The problem at this site on a bacterial NUDIX hydrolase is one of mixed chemistry. Nonpolar and aromatic side chains lie close to acidic and basic ones, across strands, loops and helices. A binder has to cover the greasy surface while compensating any charged group that it takes away from water.

Target sequence: MQPYQESLFPVSIKGIVQISDKILLLKNEREEWELPGGKLEKGETPEECLIREMYEETQIASSVQGIIDAWLYRIGAKEILIVTYLMKVEPASSQTIKVSHEHKEIGMFSLNEIAELNMPMGYKTSIGRAVGRVINPV

The starting binder is a nanobody (VHH): QVQLVESGGGLVQSGDSLRLSCTASGRLSSDYIMGWYRQAPGKRRELVADIDDDGEIDYADSVKGRFTISRDNTKDTVYLQMNSLKPEDTAVYYCNAINLWREYEYWGKGTQVTVSS

The two are predicted to dock like this:
């Protein structure tokens, strides 16, 4: 009898914040825009991970509203499980975000702008699901 | 911006050894995986070996026991010791670095390894 072999995946948790029909993105070290989030650590729930990552990256307090999707991202020979959540930011923070969207580190993007960004199609698909629309590449 | 620079390729005979090296010319973020892929003419690029910043290693089955990957974290450099080379190891070898948690990667320009019988 052959022993079964388990499949193990690293997990990344991503968050979608929509304010006034725009999506919050963060600028990374390559000058490209990405969803907030990061590595799921041992001992935390996905929701705890996302709230922690949002705060570490932006200083913004947030809460999780619900799961959007999960998908497998292939990069090189590696696979990472992406789990995407809808988020809400605290009301005082949403005013701060509107003021700071002019900063290079944080941006607010319409769906049409997101379609043109250099980001993986999987993220664009997740954003479309969150807002009930399909985002096609231009 | 990170650039990966490979060295150590060349023409050798079956049974010979070669050592490849690859150095990142810019600072890599934490939690990255460095490694080697290869592409023979008419073939898809395939993993040869990689090593993460904790030293966890993955090898392709075709090279296990013959190739050894190692890493100098102080210099953002990865090495591939290739022993008992075979003609089927002939390929362009590419250095790769993956930032898994920001979901991006860098590729070197590649170095040719040719193994004659």

Residues are numbered sequentially along each chain, not by an antibody scheme. Nothing here is measured experimentally; all structures and binding effects are computational predictions.

At the start, the binder's CDR3 makes most of the contacts, while CDR1, CDR2 and two framework residues meet the target's Gly76 to Lys78. Each round makes one change to the running best, initially this starting design.

## Round 1: R102V

When R102V is introduced, the predicted complex is much weaker. The binder's Arg102, in CDR3, forms salt bridges with the target's Glu34 and Glu57 and hydrogen bonds to its Gly37 backbone, despite the like charge of target Lys14 nearby. Valine has neither the reach nor the charge for this, which probably explains the loss. The variant cannot be placed reliably on the target, so its contacts are unknown. Arginine stays.

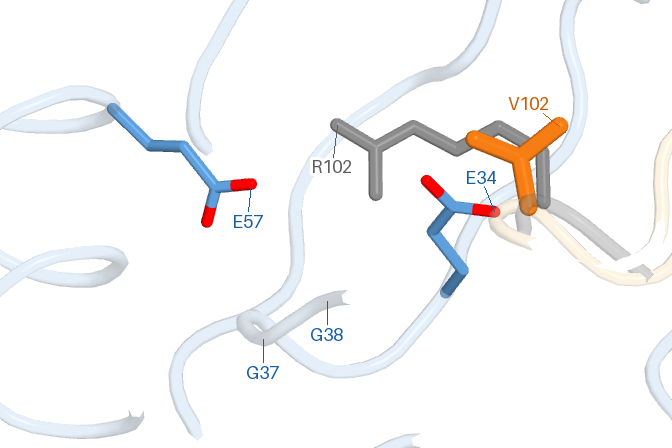
R102V near target Glu34, Gly37, Gly38 and Glu57, with the old side chain gray, the new one orange and target residues blue. The close-ups each come from a single predicted structure, whose polar contacts are dashed; the discussion ignores those that don't recur across predictions.

## Round 2: E56S

With E56S, the predicted affinity stays about where it was. Neither glutamate nor serine at this CDR2 position keeps a consistent contact with the target, so removing the charge seems to matter little. The change is not kept.

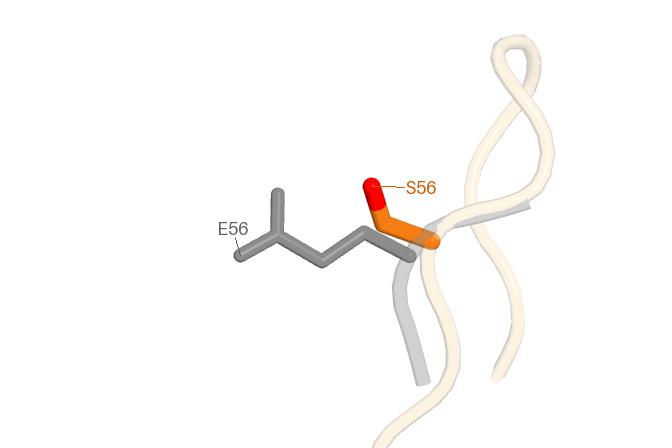
E56S, with no target residue close enough to be drawn.

## Round 3: N99K

Predicted affinity after N99K is improved. The binder's Asn99, in CDR3, only grazes the target's Glu29, and lysine does the same. Elsewhere, the salt bridge from binder Asp58 to target Lys78 disappears. A positive charge near Glu29 could be favorable at a distance, but the contacts do not account for the gain. N99K enters the running best.

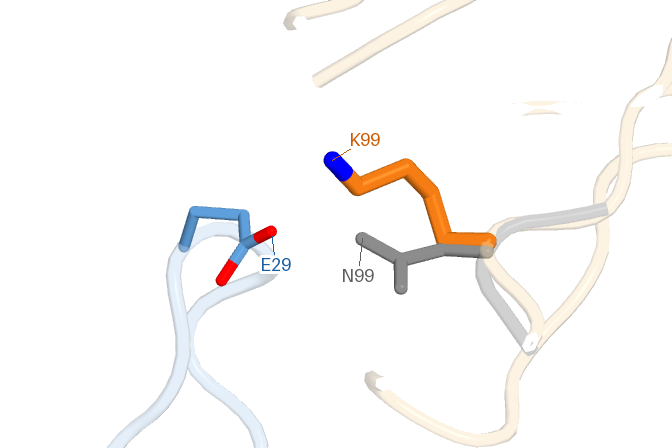
N99K beside target Glu29.

## Round 4: L100I

In this binder, L100I does not appreciably alter predicted binding. Leu100 in CDR3 rests against the target's Pro10 and Ile80; isoleucine keeps both and adds Lys78. Meanwhile, binder Trp101 loses target Ile80, and binder Arg102 loses its salt bridge to target Glu57. The two nonpolar isomers appear to serve about equally well, and leucine stays.

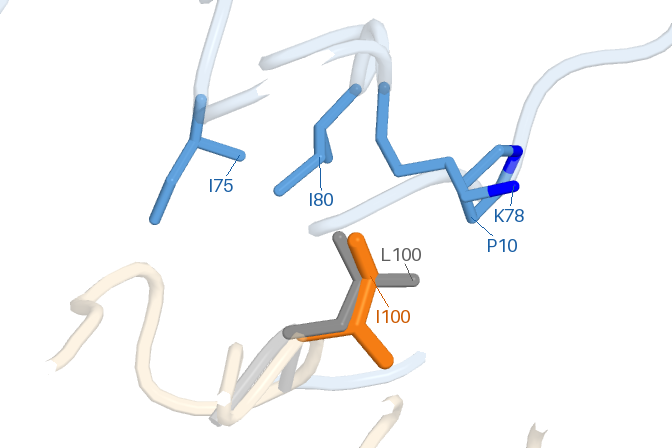
L100I among target Pro10, Ile75, Lys78 and Ile80.

## Round 5: Y104V

If Y104V is introduced, binding is expected to weaken sharply. The binder's Tyr104, in CDR3, lies against the target's Glu29 and Arg30 and hydrogen bonds to Glu29. Valine retains only Arg30. New contacts elsewhere, including a hydrogen bond from binder Tyr32 to target Glu29, do not make up the difference. A small branched side chain probably cannot cover this loop as a broad ring does. The change is dropped.

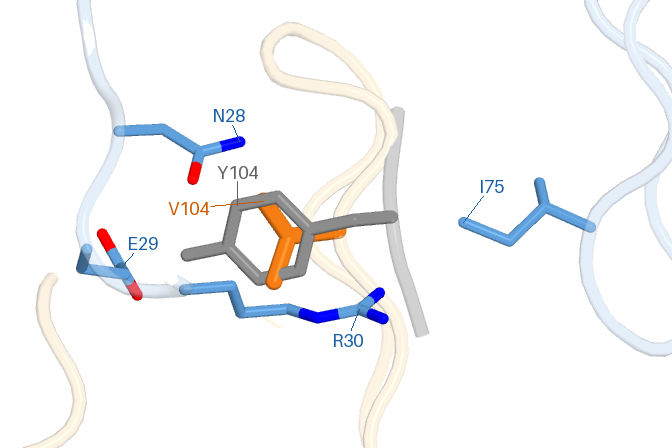
Y104V near target Asn28, Glu29, Arg30 and Ile75.

## Round 6: I98T

As for I98T, the binder ends up binding worse in the prediction. Both isoleucine and threonine at this CDR3 position touch the target's Ile75, and the variant gains the hydrogen bond from binder Tyr32 to target Glu29. The contacts alone therefore show no loss. Plausibly, the smaller, more polar threonine is a poorer partner for a hydrocarbon side chain. Ile98 remains.

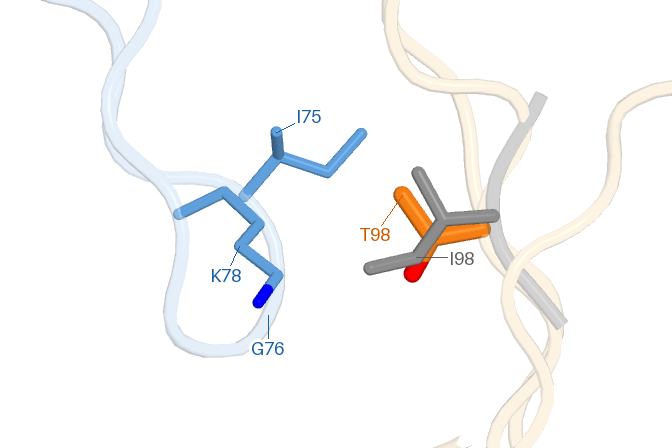
I98T near target Ile75, Gly76 and Lys78.

## Round 7: Y106L

When Y106L is introduced, the modelled complex is weaker. The binder's Tyr106, in CDR3, sits against the target's Arg30, whereas leucine finds no lasting contact. Binder Tyr104 also loses its hydrogen bond to target Glu29, although binder Lys99 gains a salt bridge there. Aromatic faces pair well with arginine's flat, charged end, and leucine may be unable to replace that interaction. Tyrosine is retained.

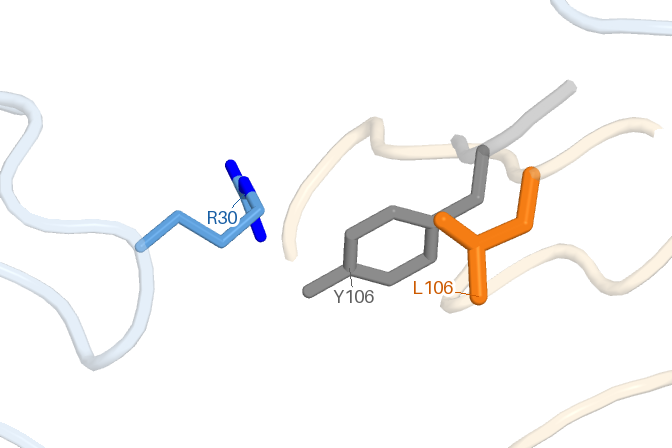
Y106L beside target Arg30.

## Round 8: Y104R

With Y104R, the computed affinity falls. Arginine gives up the tyrosine's contacts with target Glu29 and Arg30, instead forming a salt bridge with target Glu32 and hydrogen bonds to the backbone of Trp33 and Asn118. Binder Glu105 loses its backbone hydrogen bond to target Arg30, and binder Lys99 now lies close to that like charge. The new polar bonds apparently do not repay the loss of the ring on the loop. The running best is unchanged.

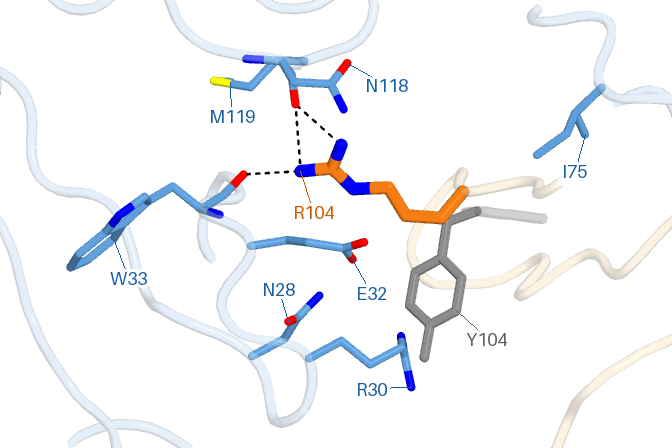
Y104R among target Asn28, Arg30, Glu32, Trp33 and Asn118.

## Round 9: E103Y

Predicted affinity after E103Y is reduced. The binder's Glu103, in CDR3, forms a salt bridge with target Lys14, hydrogen bonds to Ser12 and Tyr123, and touches Tyr73 and Ile82. Tyrosine keeps a hydrogen bond to Ser12, lies against Ser12, Lys14, Tyr73 and Ile80, and makes a backbone hydrogen bond to Tyr73. The salt bridge and the contacts with Ile82 and Tyr123 are gone, and binder Trp101 loses target Ile80. The long, rigid ring may fit this space poorly. The change is set aside.

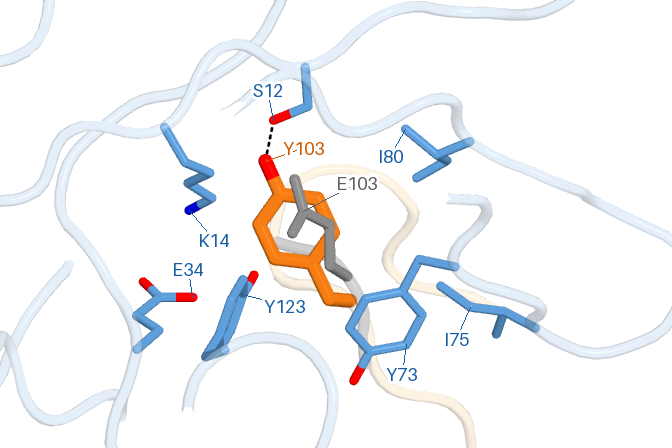
E103Y among target Ser12, Lys14, Tyr73, Ile80 and Tyr123.

## Round 10: Y104K

In this binder, Y104K greatly reduces predicted binding. Lysine leaves the target's Glu29 and Arg30 and merely touches its Glu32, without the salt bridge or backbone hydrogen bonds that arginine makes. That may be why it fares worse than arginine. All three replacements so far remove the aromatic ring, and Tyr104 again stays.

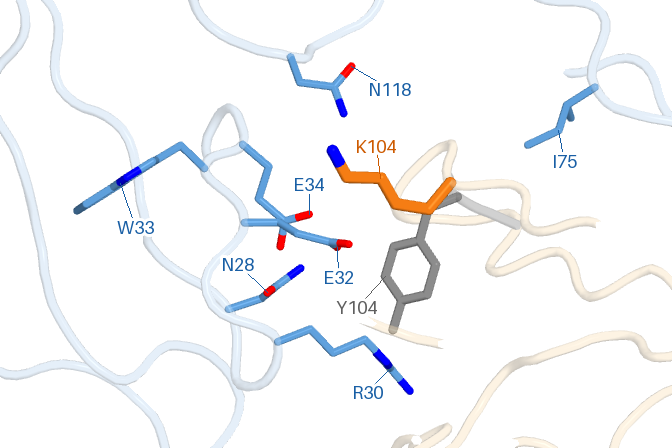
Y104K near target Asn28, Arg30, Glu32, Trp33 and Glu34.

## Round 11: Y106Q

If Y106Q is introduced, binding is predicted to weaken greatly. Like leucine, glutamine fails to hold the target's Arg30. Here the disturbance spreads further: binder Tyr104 loses both its packing and its hydrogen bond with target Glu29, and binder Glu105 loses its backbone bond to Arg30. Gains at binder Lys99 and Glu103 do not compensate. The ring of Tyr106 may help seat this whole stretch of CDR3, and it is kept.

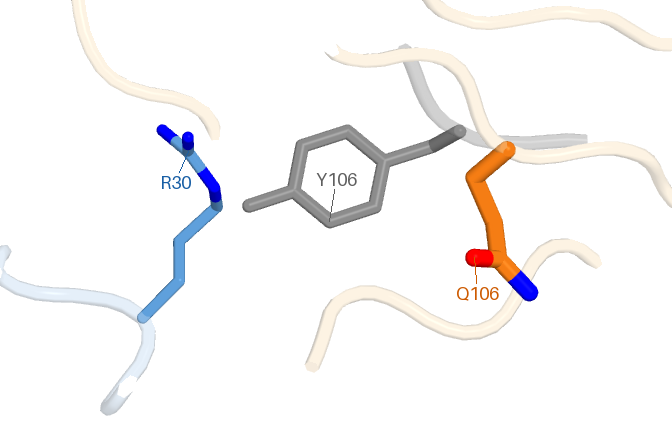
Y106Q beside target Arg30.

## Round 12: R102L

As for R102L, the binder is predicted to end up binding far worse. Arginine's salt bridges to target Glu34 and Glu57 give way to glancing contacts with Asn28 and Glu34. Binder Glu103 also comes close to the like charge of target Glu34. Together with the valine result, this suggests that the acidic pair needs a long, positive partner. Arg102 remains in place.

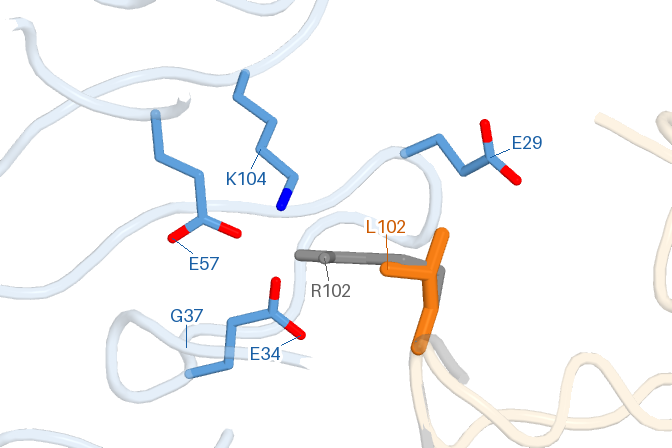
R102L near target Glu29, Glu34, Gly37, Glu57 and Lys104.

## Round 13: I33D

When I33D is introduced, the predicted complex is essentially no different in strength. The binder's Ile33, in CDR1, leans on the target's Lys78. Aspartate keeps that contact and adds a salt bridge, and binder Lys99 gains another with target Glu29. The cost of stripping water from the charges may cancel the benefit, and Lys78 already has a partner in binder Asp50. The change is not carried forward.

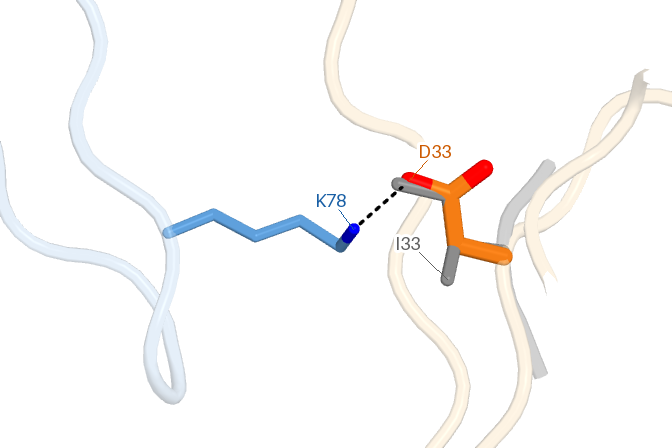
I33D beside target Lys78.

## Round 14: W101Y

With W101Y, the predicted affinity rises. In the running best, the binder's Trp101, in CDR3, contacts target Pro10, Lys39 and Ile80. Tyrosine keeps these, adds Val11 and Ser12, and makes backbone hydrogen bonds with Ser12 and Lys14. Elsewhere, binder Tyr32 bonds to target Glu29, and the salt bridge from binder Asp58 to target Lys78 returns. The smaller ring may let CDR3 settle closer to the target's strand. W101Y joins N99K in the running best.

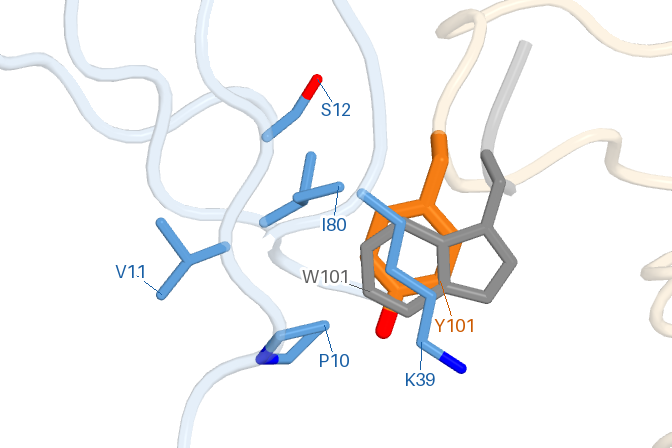
W101Y among target Pro10, Val11, Ser12, Lys39 and Ile80.

## Round 15: Y104F

Predicted affinity after Y104F is about unchanged. Phenylalanine loses the hydrogen bond to target Glu29 but still covers Glu29 and Arg30, and also touches Asn28. Removing only the hydroxyl costs little, while valine, arginine and lysine all do harm, so the ring appears to be what matters. With no clear gain, tyrosine stays.

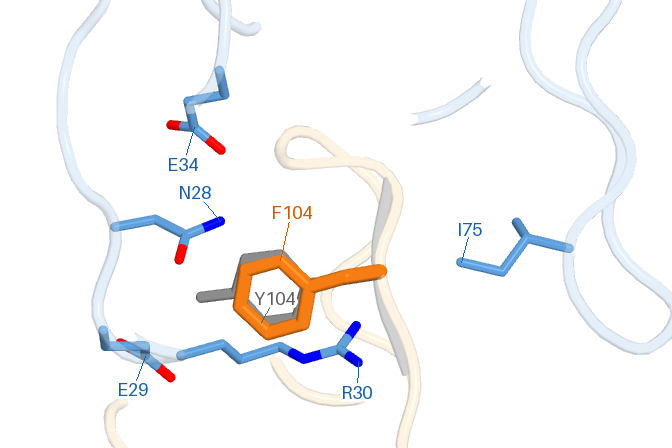
Y104F near target Asn28, Glu29, Arg30, Glu34 and Ile75.

## Round 16: E103L

In this binder, E103L boosts predicted binding. Leucine gives up glutamate's salt bridge to target Lys14 and its hydrogen bonds to Ser12 and Tyr123, and binder Tyr101 loses its backbone bond to Lys14. In exchange, leucine nestles against target Tyr73, Ile82, Pro120 and Tyr123. This largely nonpolar pocket probably suits a compact hydrocarbon better than a charge that must shed its water. Tyrosine also gives up the salt bridge in round 9, but misses Ile82, Pro120 and Tyr123, so shape seems to count too. E103L is kept.

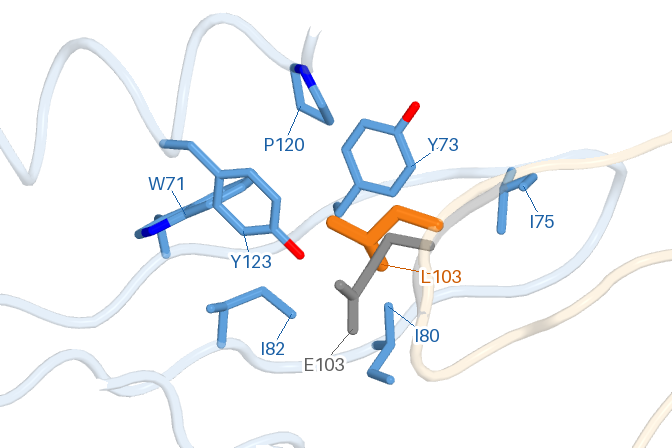
E103L among target Trp71, Tyr73, Ile82, Pro120 and Tyr123.

## What the target wants

The best design overall carries N99K, W101Y and E103L. It is predicted to bind far better than the start, and its interface is modelled with confidence.

Final sequence: QVQLVESGGGLVQSGDSLRLSCTASGRLSSDYIMGWYRQAPGKRRELVADIDDDGEIDYADSVKGRFTISRDNTKDTVYLQMNSLKPEDTAVYYCNAIKLYRLYEYWGKGTQVTVSS

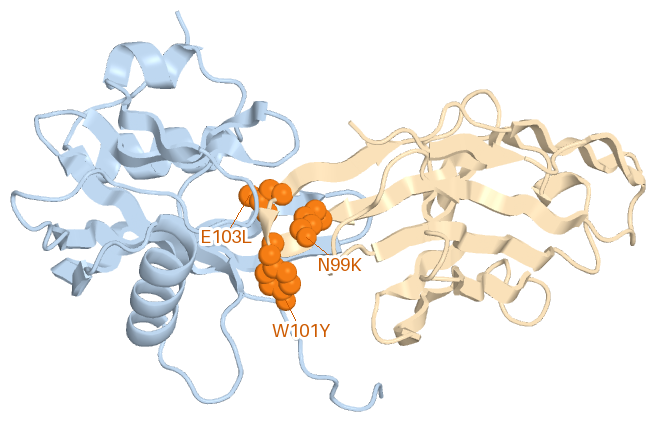
The whole final complex, with the target pale blue, the binder pale orange and the side chains that differ from the start as orange spheres.

The predictions favor an interface carried by CDR3, with each side chain matched to its own patch. Binder position 102 wants arginine for the target's Glu34 and Glu57, while neighboring 103 does best with leucine in the pocket of Tyr73, Ile82, Pro120 and Tyr123. Aromatic rings are favored at binder 104 and 106, against the target's Glu29 and Arg30, with the hydroxyl at 104 optional. Tyrosine is preferred to tryptophan at 101, isoleucine to threonine at 98, and either leucine or isoleucine serves at 100. Lysine is favored over asparagine at 99, for reasons that remain unclear.

Outside CDR3, binder Tyr37 and Leu47 meet target Ala77, and binder Asp50 and Asp58 pair with target Lys78, though none of these is varied here. The changes tried at binder 33 and 56 make little difference.

The predictions argue against nonpolar replacements at binder 102, tyrosine at 103, and losing the ring at 104 or 106. They also give no reason to add salt bridges for their own sake: a new one at 33 brings no gain, and the one at 103 is profitably traded for nonpolar packing.